# An antibody against a Xenophilus polyhydroxyalkanoic acid system protein

How does an antibody grip a surface where oily side chains, exposed backbone and charges lie side by side? The site on this polyhydroxyalkanoic acid system family protein from Xenophilus combines leucines, methionines and a tryptophan with glycine-rich strand and loop segments. Covering the nonpolar parts releases water, but any polar group buried along with them needs a new partner.

Target sequence: MSEIHIERPHNLGLPRARGVATQWMAQARERWGLQFEHEPAAAAATTSADGQEPEDRIRFGGMGAEGTVQVGATRFVVHLSLGGLMAALAPTVEEKMTRKLDALLVQEAAAGG

Starting antibody Fv: VH: QVQLQQSGAELVRPGTSVKISCKASGYTDTFYANGWVKQRPGHGLEWIGDILMAFGLTNYNEKFKGKATLTADTSSSTAYMQLSSLTSEDSAVYFCATRNFALMYWGQGTTLTVSS VL: DIQMTQSSSSFSVSLGDRTTITCKASEDIGKNLAWFQQKPGNAPRLLISGATNLQTGVPSRFSGSGSGKDYTLSITSLQTEDVATYYCQQFKFDFFTFGGGTKLEIK

Predicted starting complex, target first:
């Protein structure tokens, strides 16, 4: 098993972060065949911490992969576990996923301001 | 669009070997696996194994170890399956299929007939 | 080894009807399931991955559902081009297993 953790801070706020997440997931599905499932809002527990806790939680997977995407107002977090033959691709997958996310975040920040 | 083109039908004698090719077009890199599937009439689909193109790493169904050998030529985006010590039970249609996290693209199939 | 069982080897159904094809895994596969359509003389065609994710270009009358061990492919408003054999495939582990197939015929 190979573990990937990607965390990116941003200042987009939740609506624009959801747009970035949607684009990122669409590209990941097309490129890697990953499946994504939004958890229902009732399944996303609200914490007693400040109002900047991530509210969206998205599960995803494929053959030999399982992971989550958390979309918050100020950061984007991806956890991914790879097994089987696909574990050998972990550095490549991490690099490509990170580059795509960074590109979308830069593009969205430029459009906003 | 990814397209897979397999080599043509083979008619061979028992005890010989055969090598089937699967050429991919439409990929921009080598970060995919090329799998192979056997289909005999009345037997459905059997996964044989796959090879990760980027690194040549293989994973075989235990049933096909010793029967099938998977190799790849990344410069031509071509995967190969060699079947050895052929018997009539090896007569089948063999498909290649590429996957990232699912079998997504399939070749047209290669019919192998092992005839005495 | 994970065994994949499709309980019916064939169905006869009428055009325009809704039909379902079931697939049972011998253990929990966590939605690591795909559905394939195969017509005679052709390669299998991926319809659905991850139990529920409809592939690009597949008609919306196809849908998948299920979790754990029990999975279903649904076809609403059956068309003549849907006459085919349908296979499920598990991919949770490095050993991939197909179901035996379910042949769909028109009455």
């Amino acid at each position: 098993m190979s573990e990937i953790h990607i965390e990116r801070p941003h200042n987009l706020g939740l609506p624009r972060a959801r747009g970035v997440a949607t684009q990122w997931m669409a590209q990941a599905r097309e490129r890697w065949g990953l499946q994504f499932e939004h958890e229902p809002a009732a399944a996303a527990a609200t914490t007693s911490a400040d109002g900047q806790e991530p509210e969206d939680r998205i599960r995803f997977g494929g053959m030999g992969a399982e992971g989550t995407v958390q979309v918050g107002a100020t950061r984007f977090v991806v956890h991914l576990s790879l097994g089987g033959l696909m574990a050998a691709l972990a550095p490549t997958v991490e690099e490509k996923m990170t580059r795509k996310l960074d590109a979308l975040l830069v593009q969205e920040a430029a459009a906003g301001g | 669009q990814v397209q897979l083109q397999q080599s043509g039908a083979e008619l061979v004698r028992p005890g010989t070997s055969v090598k089937i090719s699967c050429k991919a077009s439409g990929y921009t890199d080598t970060f995919y696996a090329n799998g192979w599937v056997k289909q005999r009439p009345g037997h459905g689909l059997e996964w044989i194994g796959d090879i990760l193109m980027a690194f040549g790493l293989t994973n075989y169904n235990e049933k096909f170890k010793g029967k099938a050998t998977l190799t790849a030529d990344t410069s031509s985006s071509t995967a190969y399956m060699q079947l050895s010590s052929l018997t009539s039970e090896d007569s089948a249609v063999y498909f290649c299929a590429t996957r990232n996290f699912a079998l997504m693209y399939w070749g047209q199939g290669t019919t192998l007939t092992v005839s005495s | 080894d994970i065994q994949m069982t499709q309980s019916s080897s064939s169905f006869s159904v009428s055009l325009g009807d809704r039909t379902t094809i079931t697939c049972k895994a011998s253990e929990d596969i966590g939605k690591n399931l795909a559905w394939f359509q195969q017509k005679p003389g052709n390669a299998p065609r991926l319809l659905i991955s991850g139990a529920t994710n409809l592939q690009t270009g597949v008609p919306s009358r196809f849908s998948g559902s299920g979790s754990g061990k029990d999975y279903t492919l649904s076809i609403t408003s059956l068309q003549t081009e849907d006459v085919a054999t349908y296979y499920c495939q598990q991919f949770k582990f490095d050993f991939f297993t197909f179901g035996g197939g379910t042949k769909l015929e028109i009455k």

All structures and outcomes here are computed, and none is measured. Binder residues carry HC or LC for the heavy or light chain, and residues without a prefix belong to the target. Numbering runs sequentially along each chain and follows no antibody scheme. Each variant is made from, and compared with, the best design so far, called the working design.

## LC D94->M

LC D94, in CDR-L3, rests against the target's loop residue G84. The substitution trades its short, charged side chain for a longer, nonpolar one.

The variant ranks far worse and has no reliable predicted pose. A glycine offers methionine little to pack against, so the extra length may be hard to accommodate, though this is only an inference.

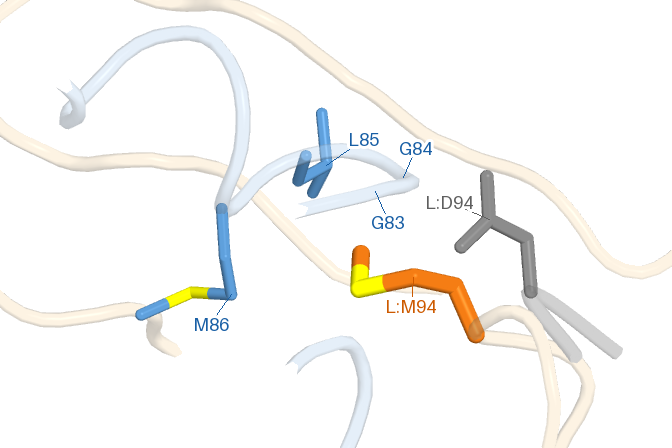
LC D94->M overlaid on the earlier pose near G83, G84, L85 and M86, with the old side chain gray, the new one orange and target residues blue. These views use one predicted model apiece and draw its polar contacts as dashes; only those that persist from model to model count as bonds in the text.

## LC S49->K

LC S49 is a framework residue just before CDR-L2, with no consistent target contact. Lysine adds length and a positive charge.

Predicted affinity falls sharply, and the model cannot settle on a binding arrangement. Lost contacts cannot explain this. Possibly a large, charged residue crowds a space that the target needs.

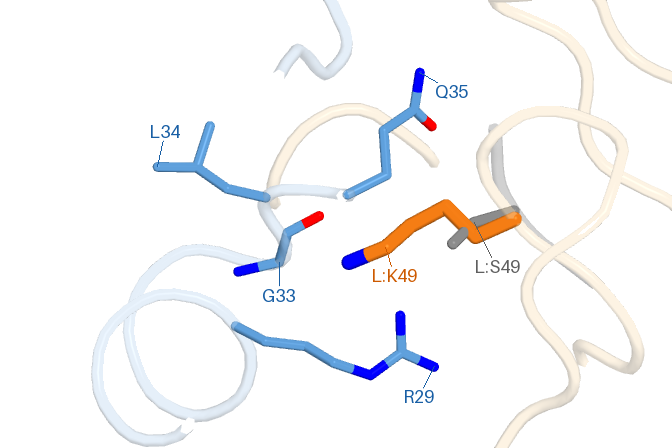
LC S49->K overlaid on the earlier pose near R29, G33, L34 and Q35.

## HC F101->N

HC F101, in CDR-H3, lies among W32, L34, G62, A65, L82 and M86, while its backbone hydrogen-bonds to the backbones of W32 and M63. Asparagine replaces the ring with a small amide.

By the model, this variant is much less likely to bind, and its placement is uncertain. The ring probably fills a hydrophobic pocket. Asparagine has the same backbone groups, but would leave that pocket underfilled and bring polar atoms into it.

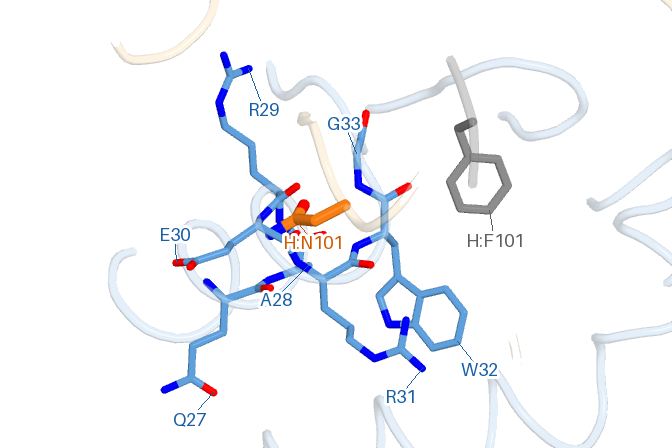
HC F101->N overlaid on the earlier pose beside the target stretch from Q27 to G33, including W32.

## HC F31->Q

HC F31, in CDR-H1, touches W32, L89, T92 and K96 on the target's helices. Glutamine has similar reach but is flexible and polar.

The result ranks far worse, with no dependable pose. A flat ring can cover several helical side chains at once, and glutamine probably cannot supply that broad nonpolar face.

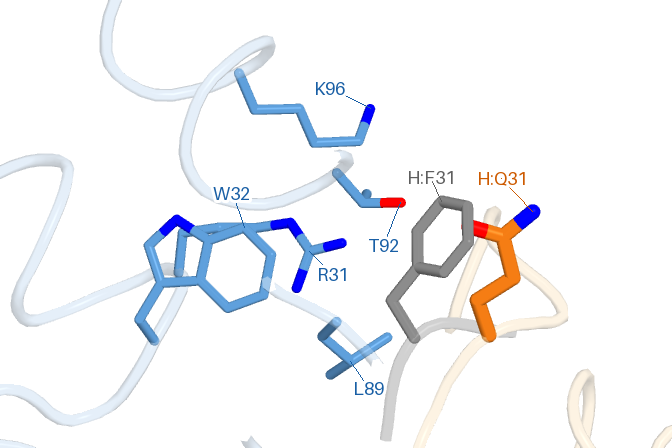
HC F31->Q overlaid on the earlier pose with R31, W32, L89, T92 and K96.

## HC A102->G

HC A102, in CDR-H3, only grazes M63. Glycine removes its methyl group.

Predicted affinity falls, and the pose becomes uncertain. So light a contact hardly accounts for the loss. Glycine allows more backbone conformations, which may loosen the loop that presents HC F101.

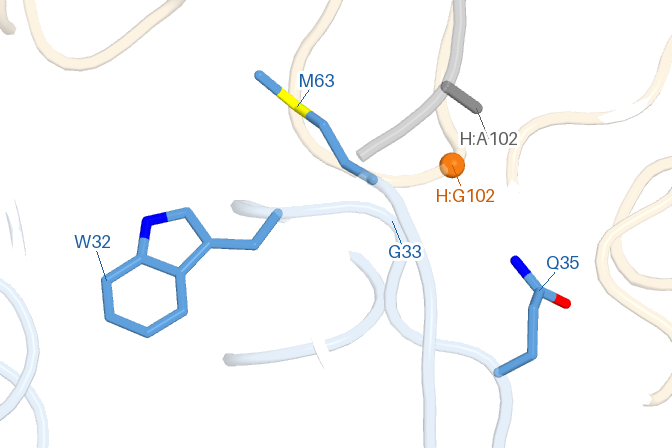
HC A102->G with W32, G33, Q35 and M63.

## HC N59->W

HC N59, in CDR-H2, lies against L85. Tryptophan puts a much larger, aromatic side chain there.

This variant ranks worse and yields no trustworthy complex. An indole beside a leucine is chemically reasonable, but HC D50 also touches L85, and there may be too little room.

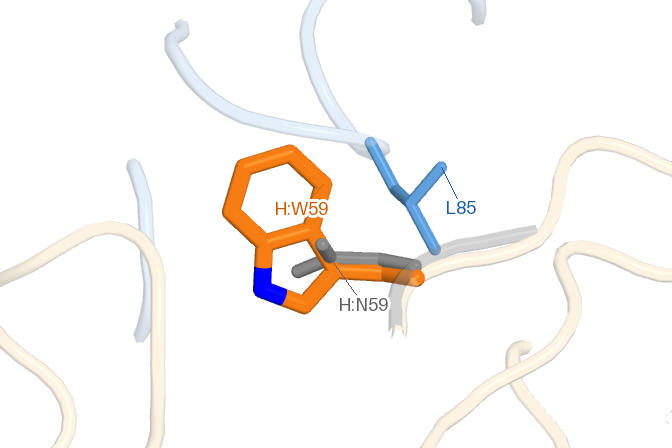
HC N59->W overlaid on the earlier pose beside L85.

## HC D50->G

HC D50 is another CDR-H2 contact for L85. Glycine removes both its charge and its side chain.

The model finds binding less likely and gives no firm pose. Although an acid seems an odd partner for leucine, it may fill useful space or support the neighboring loops. The starting design remains the working design.

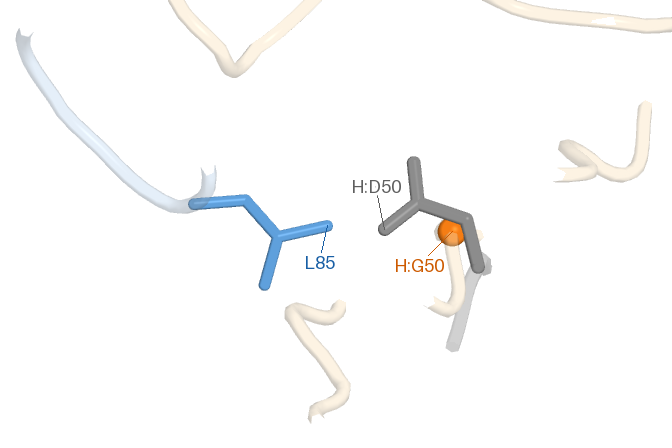
HC D50->G beside L85.

## HC L57->M, HC R99->E, HC N100->D and LC G50->N

HC L57, in CDR-H2, brushes L85 and A88. In CDR-H3, HC R99 lightly touches M63 and M86, while HC N100 rests on W32 and hydrogen-bonds to its backbone. LC G50, in CDR-L2, has no stable contact.

Together, the substitutions cause a steep fall in predicted affinity, leaving the pose unresolved. Two new acids near largely nonpolar residues could be costly to bury, and aspartate lacks asparagine's side-chain hydrogen-bond donor. No single substitution can be blamed, however.

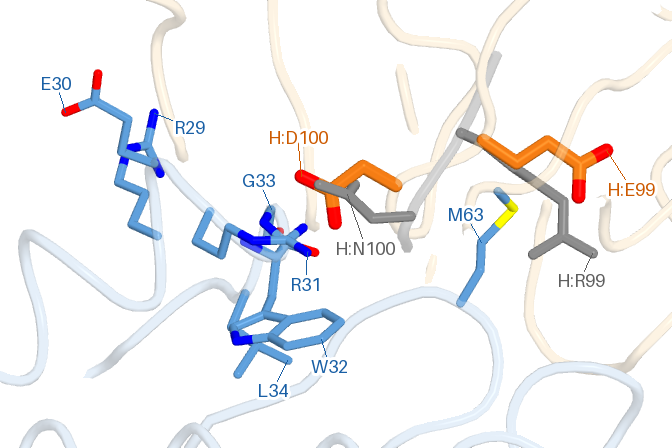
HC N100->D and HC R99->E overlaid on the earlier pose near R29 through L34 and M63.

## HC F31->T, HC F101->I, LC G50->T and LC L54->E

Here β-branched residues replace HC F31, on the helical patch around L89, and HC F101, in the pocket lined by W32 and L82. The CDR-L2 residues LC G50 and LC L54 make no regular contact.

The combination ranks far worse, and no convincing pose emerges. Losing both rings is a plausible cause, given the earlier single substitutions. Isoleucine is hydrophobic but may have the wrong shape, although this variant does not isolate that effect.

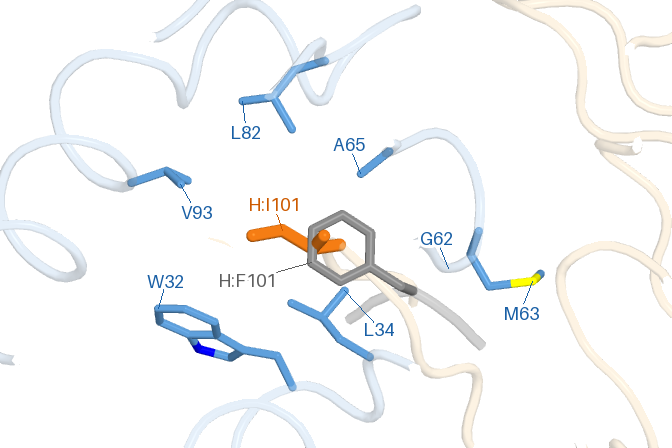
HC F101->I among W32, L34, G62, M63, A65, L82 and V93.

## HC F31->Y, HC F55->Y, HC R99->Y and LC N32->F

HC F31 covers its helical patch, and HC F55, in CDR-H2, sits against A88. HC R99 skims M63 and M86, while LC N32, in CDR-L1, just reaches E66.

This variant ranks better and becomes the working design, carrying all four substitutions forward. HC Y31 contacts L89 and T92, and HC Y55 keeps A88. HC Y99 now packs against both methionines, and LC F32 meets Q35, F60 and G61. Keeping existing rings while turning two marginal polar contacts into aromatic packing probably helps, but the credit belongs to the set.

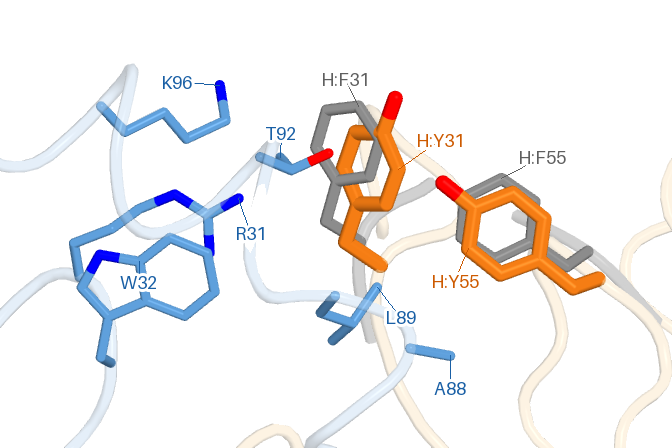
HC F31->Y and HC F55->Y with R31, W32, A88, L89, T92 and K96.

## LC N53->F

In the working design, LC N53 of CDR-L2 hydrogen-bonds to Q35. Phenylalanine cannot make that side-chain bond.

Predicted affinity rises, and the substitution is kept. The ring spreads across Q35, F36, E37, R59, F60 and G61. Glycine leaves a strand's surface open, so a flat ring can lie close to it, probably gaining more than the hydrogen bond provides.

Contacts also shift elsewhere. HC Y55 gains L89, HC L57 gains L85 and HC A102 gains L34, while HC Y99 loses M63. Some of the benefit may therefore come from the whole interface resettling.

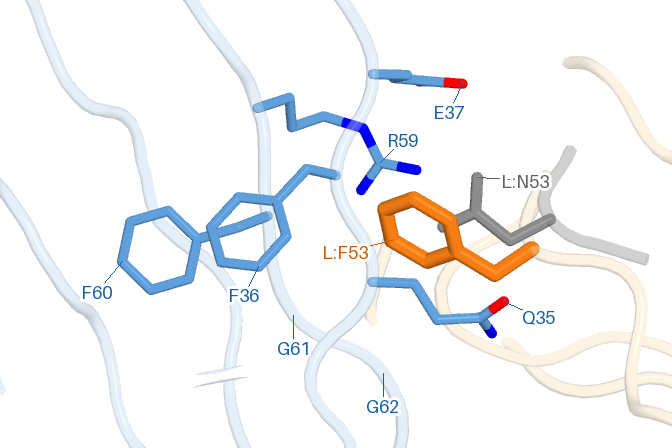
LC N53->F with Q35, F36, E37 and R59 through G62, the old binder overlaid on the new pose.

## HC A102->N, LC G30->L, LC F32->W and LC T52->V

HC A102 now touches G33 and L34 and shares a backbone hydrogen bond with M63. In CDR-L1, LC G30 grazes E66, and LC F32 now lies on A65, E66 and S81. LC T52, in CDR-L2, hydrogen-bonds to E37 and R59.

By the model, the variant is far less likely to bind, so it is dropped. HC N102 bonds to the backbones of G33 and M63 and touches G33 and G62. LC W32 reaches M1, G64, A65, E66, L82 and G83, while LC L30 still only brushes E66.

LC V52, lacking a hydroxyl, loses both hydrogen bonds. R59 also loses its packing with LC K31 and its bond to the LC G50 backbone. Breaking this polar network may outweigh the new contacts, though the four effects cannot be separated.

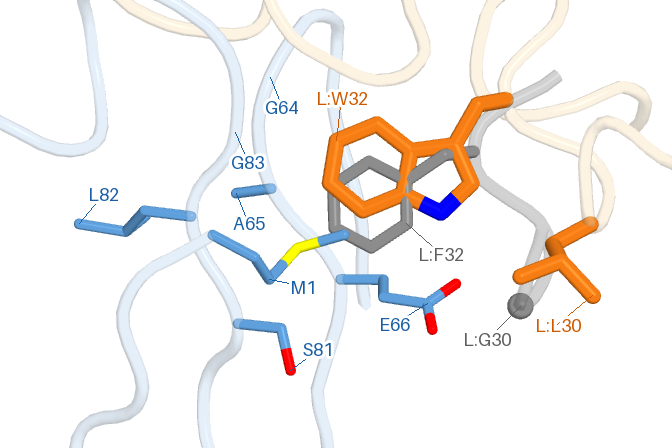
LC F32->W and LC G30->L with M1, G64, A65, E66, S81, L82 and G83.

## LC F93->A

LC F93, in CDR-L3, makes only glancing contact with G84. Alanine removes its ring.

The ranking is essentially unchanged, and the working design keeps phenylalanine. Alanine grazes G84 just as lightly, which suggests that a ring contributes little unless it has target surface to cover.

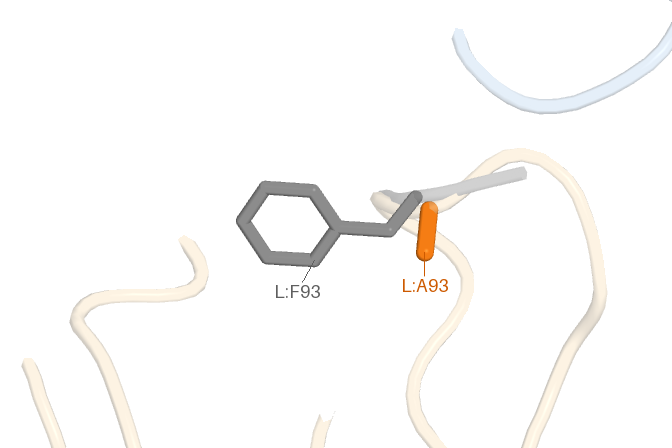
LC F93->A, with no target residue close enough to be drawn.

## LC F91->T

LC F91, also in CDR-L3, lies against G62, M63 and G64. Threonine is smaller and carries a hydroxyl.

The model rates this variant more likely to bind, and it becomes the working design. LC T91 still packs against M63 and adds a hydrogen bond to its backbone. HC N100 also gains a backbone hydrogen bond with G64. This loop's exposed peptide groups appear to suit a compact polar partner better than a ring.

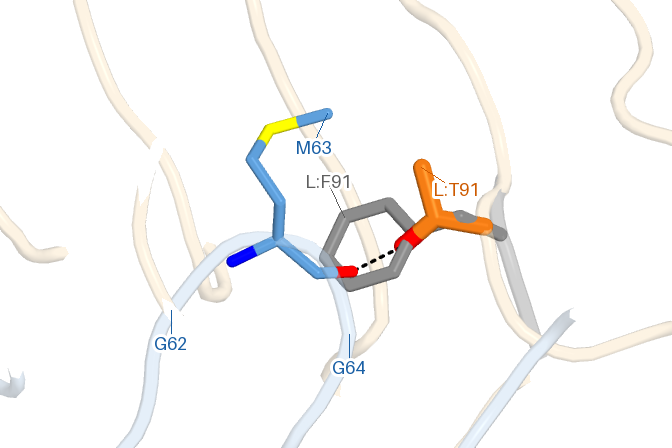
LC F91->T with G62, M63 and G64.

## HC L103->A

HC L103, in CDR-H3, has only a faint contact with M63. Alanine shortens it to a methyl group.

The variant ranks better and is carried forward. Its contact with M63 stays faint, but HC F101 gains packing with L34, and HC Y55 with A88. Meanwhile, HC A33 loses L85, HC Y99 loses a hydrogen bond to the L85 backbone, and the bond between HC N100 and G64 disappears. These mixed changes do not clearly explain the gain. Less bulk may let CDR-H3 seat more comfortably.

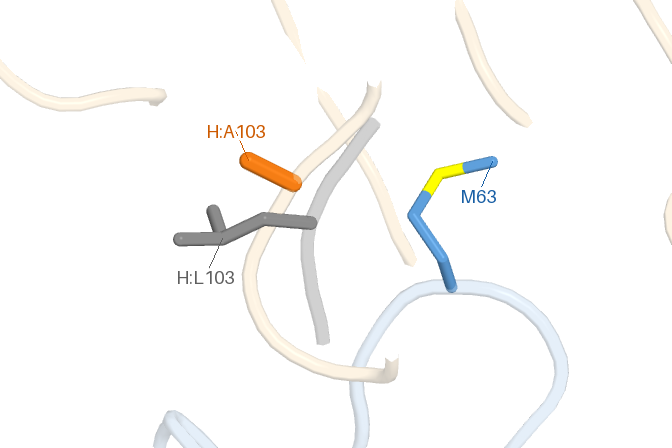
HC L103->A beside M63.

## The resulting design

The best design overall carries HC F31->Y, HC F55->Y, HC R99->Y, HC L103->A, LC N32->F, LC N53->F and LC F91->T. It ranks far better than the start, and its interface is predicted with confidence.

Final sequence: VH: QVQLQQSGAELVRPGTSVKISCKASGYTDTYYANGWVKQRPGHGLEWIGDILMAYGLTNYNEKFKGKATLTADTSSSTAYMQLSSLTSEDSAVYFCATYNFAAMYWGQGTTLTVSS VL: DIQMTQSSSSFSVSLGDRTTITCKASEDIGKFLAWFQQKPGNAPRLLISGATFLQTGVPSRFSGSGSGKDYTLSITSLQTEDVATYYCQQTKFDFFTFGGGTKLEIK

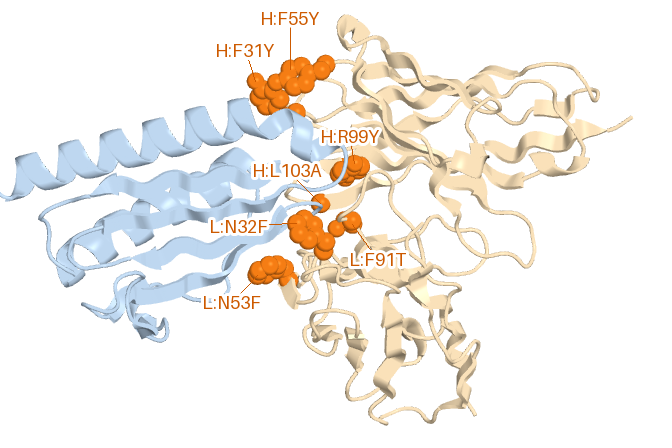
The whole final complex, with the target pale blue, the binder pale orange and side chains that differ from the start as orange spheres.

## What this target wants from a binder

The predictions favor aromatic rings where the target offers a pocket or an open face. HC F101 fills the pocket formed by W32, L34, A65, L82, M86 and V93, and LC F53 covers Q35 to E37 and R59 to G61. HC Y31 and HC Y55 cover the helical surface around L89 and T92, HC Y99 meets M86, and LC F32 lies by A65 and E66. These last four are supported as a group.

Around M63, the predictions favor compact residues: threonine at LC 91, alanine at HC 102 and HC 103, and serine at LC 49, which touches M63 in the final complex. The modelled interface also retains polar partners for the target's arginines, with HC D29 forming a salt bridge to R31, and LC T52 and the LC G50 backbone bonding to R59.

The same predictions argue against small polar replacements for the rings at HC 31 and HC 101, glycine at HC 50 or HC 102, and bulkier residues such as tryptophan at HC 59, lysine at LC 49 or methionine at LC 94. More tentatively, they discourage adding acids to CDR-H3 or disturbing the hydrogen bonds around R59.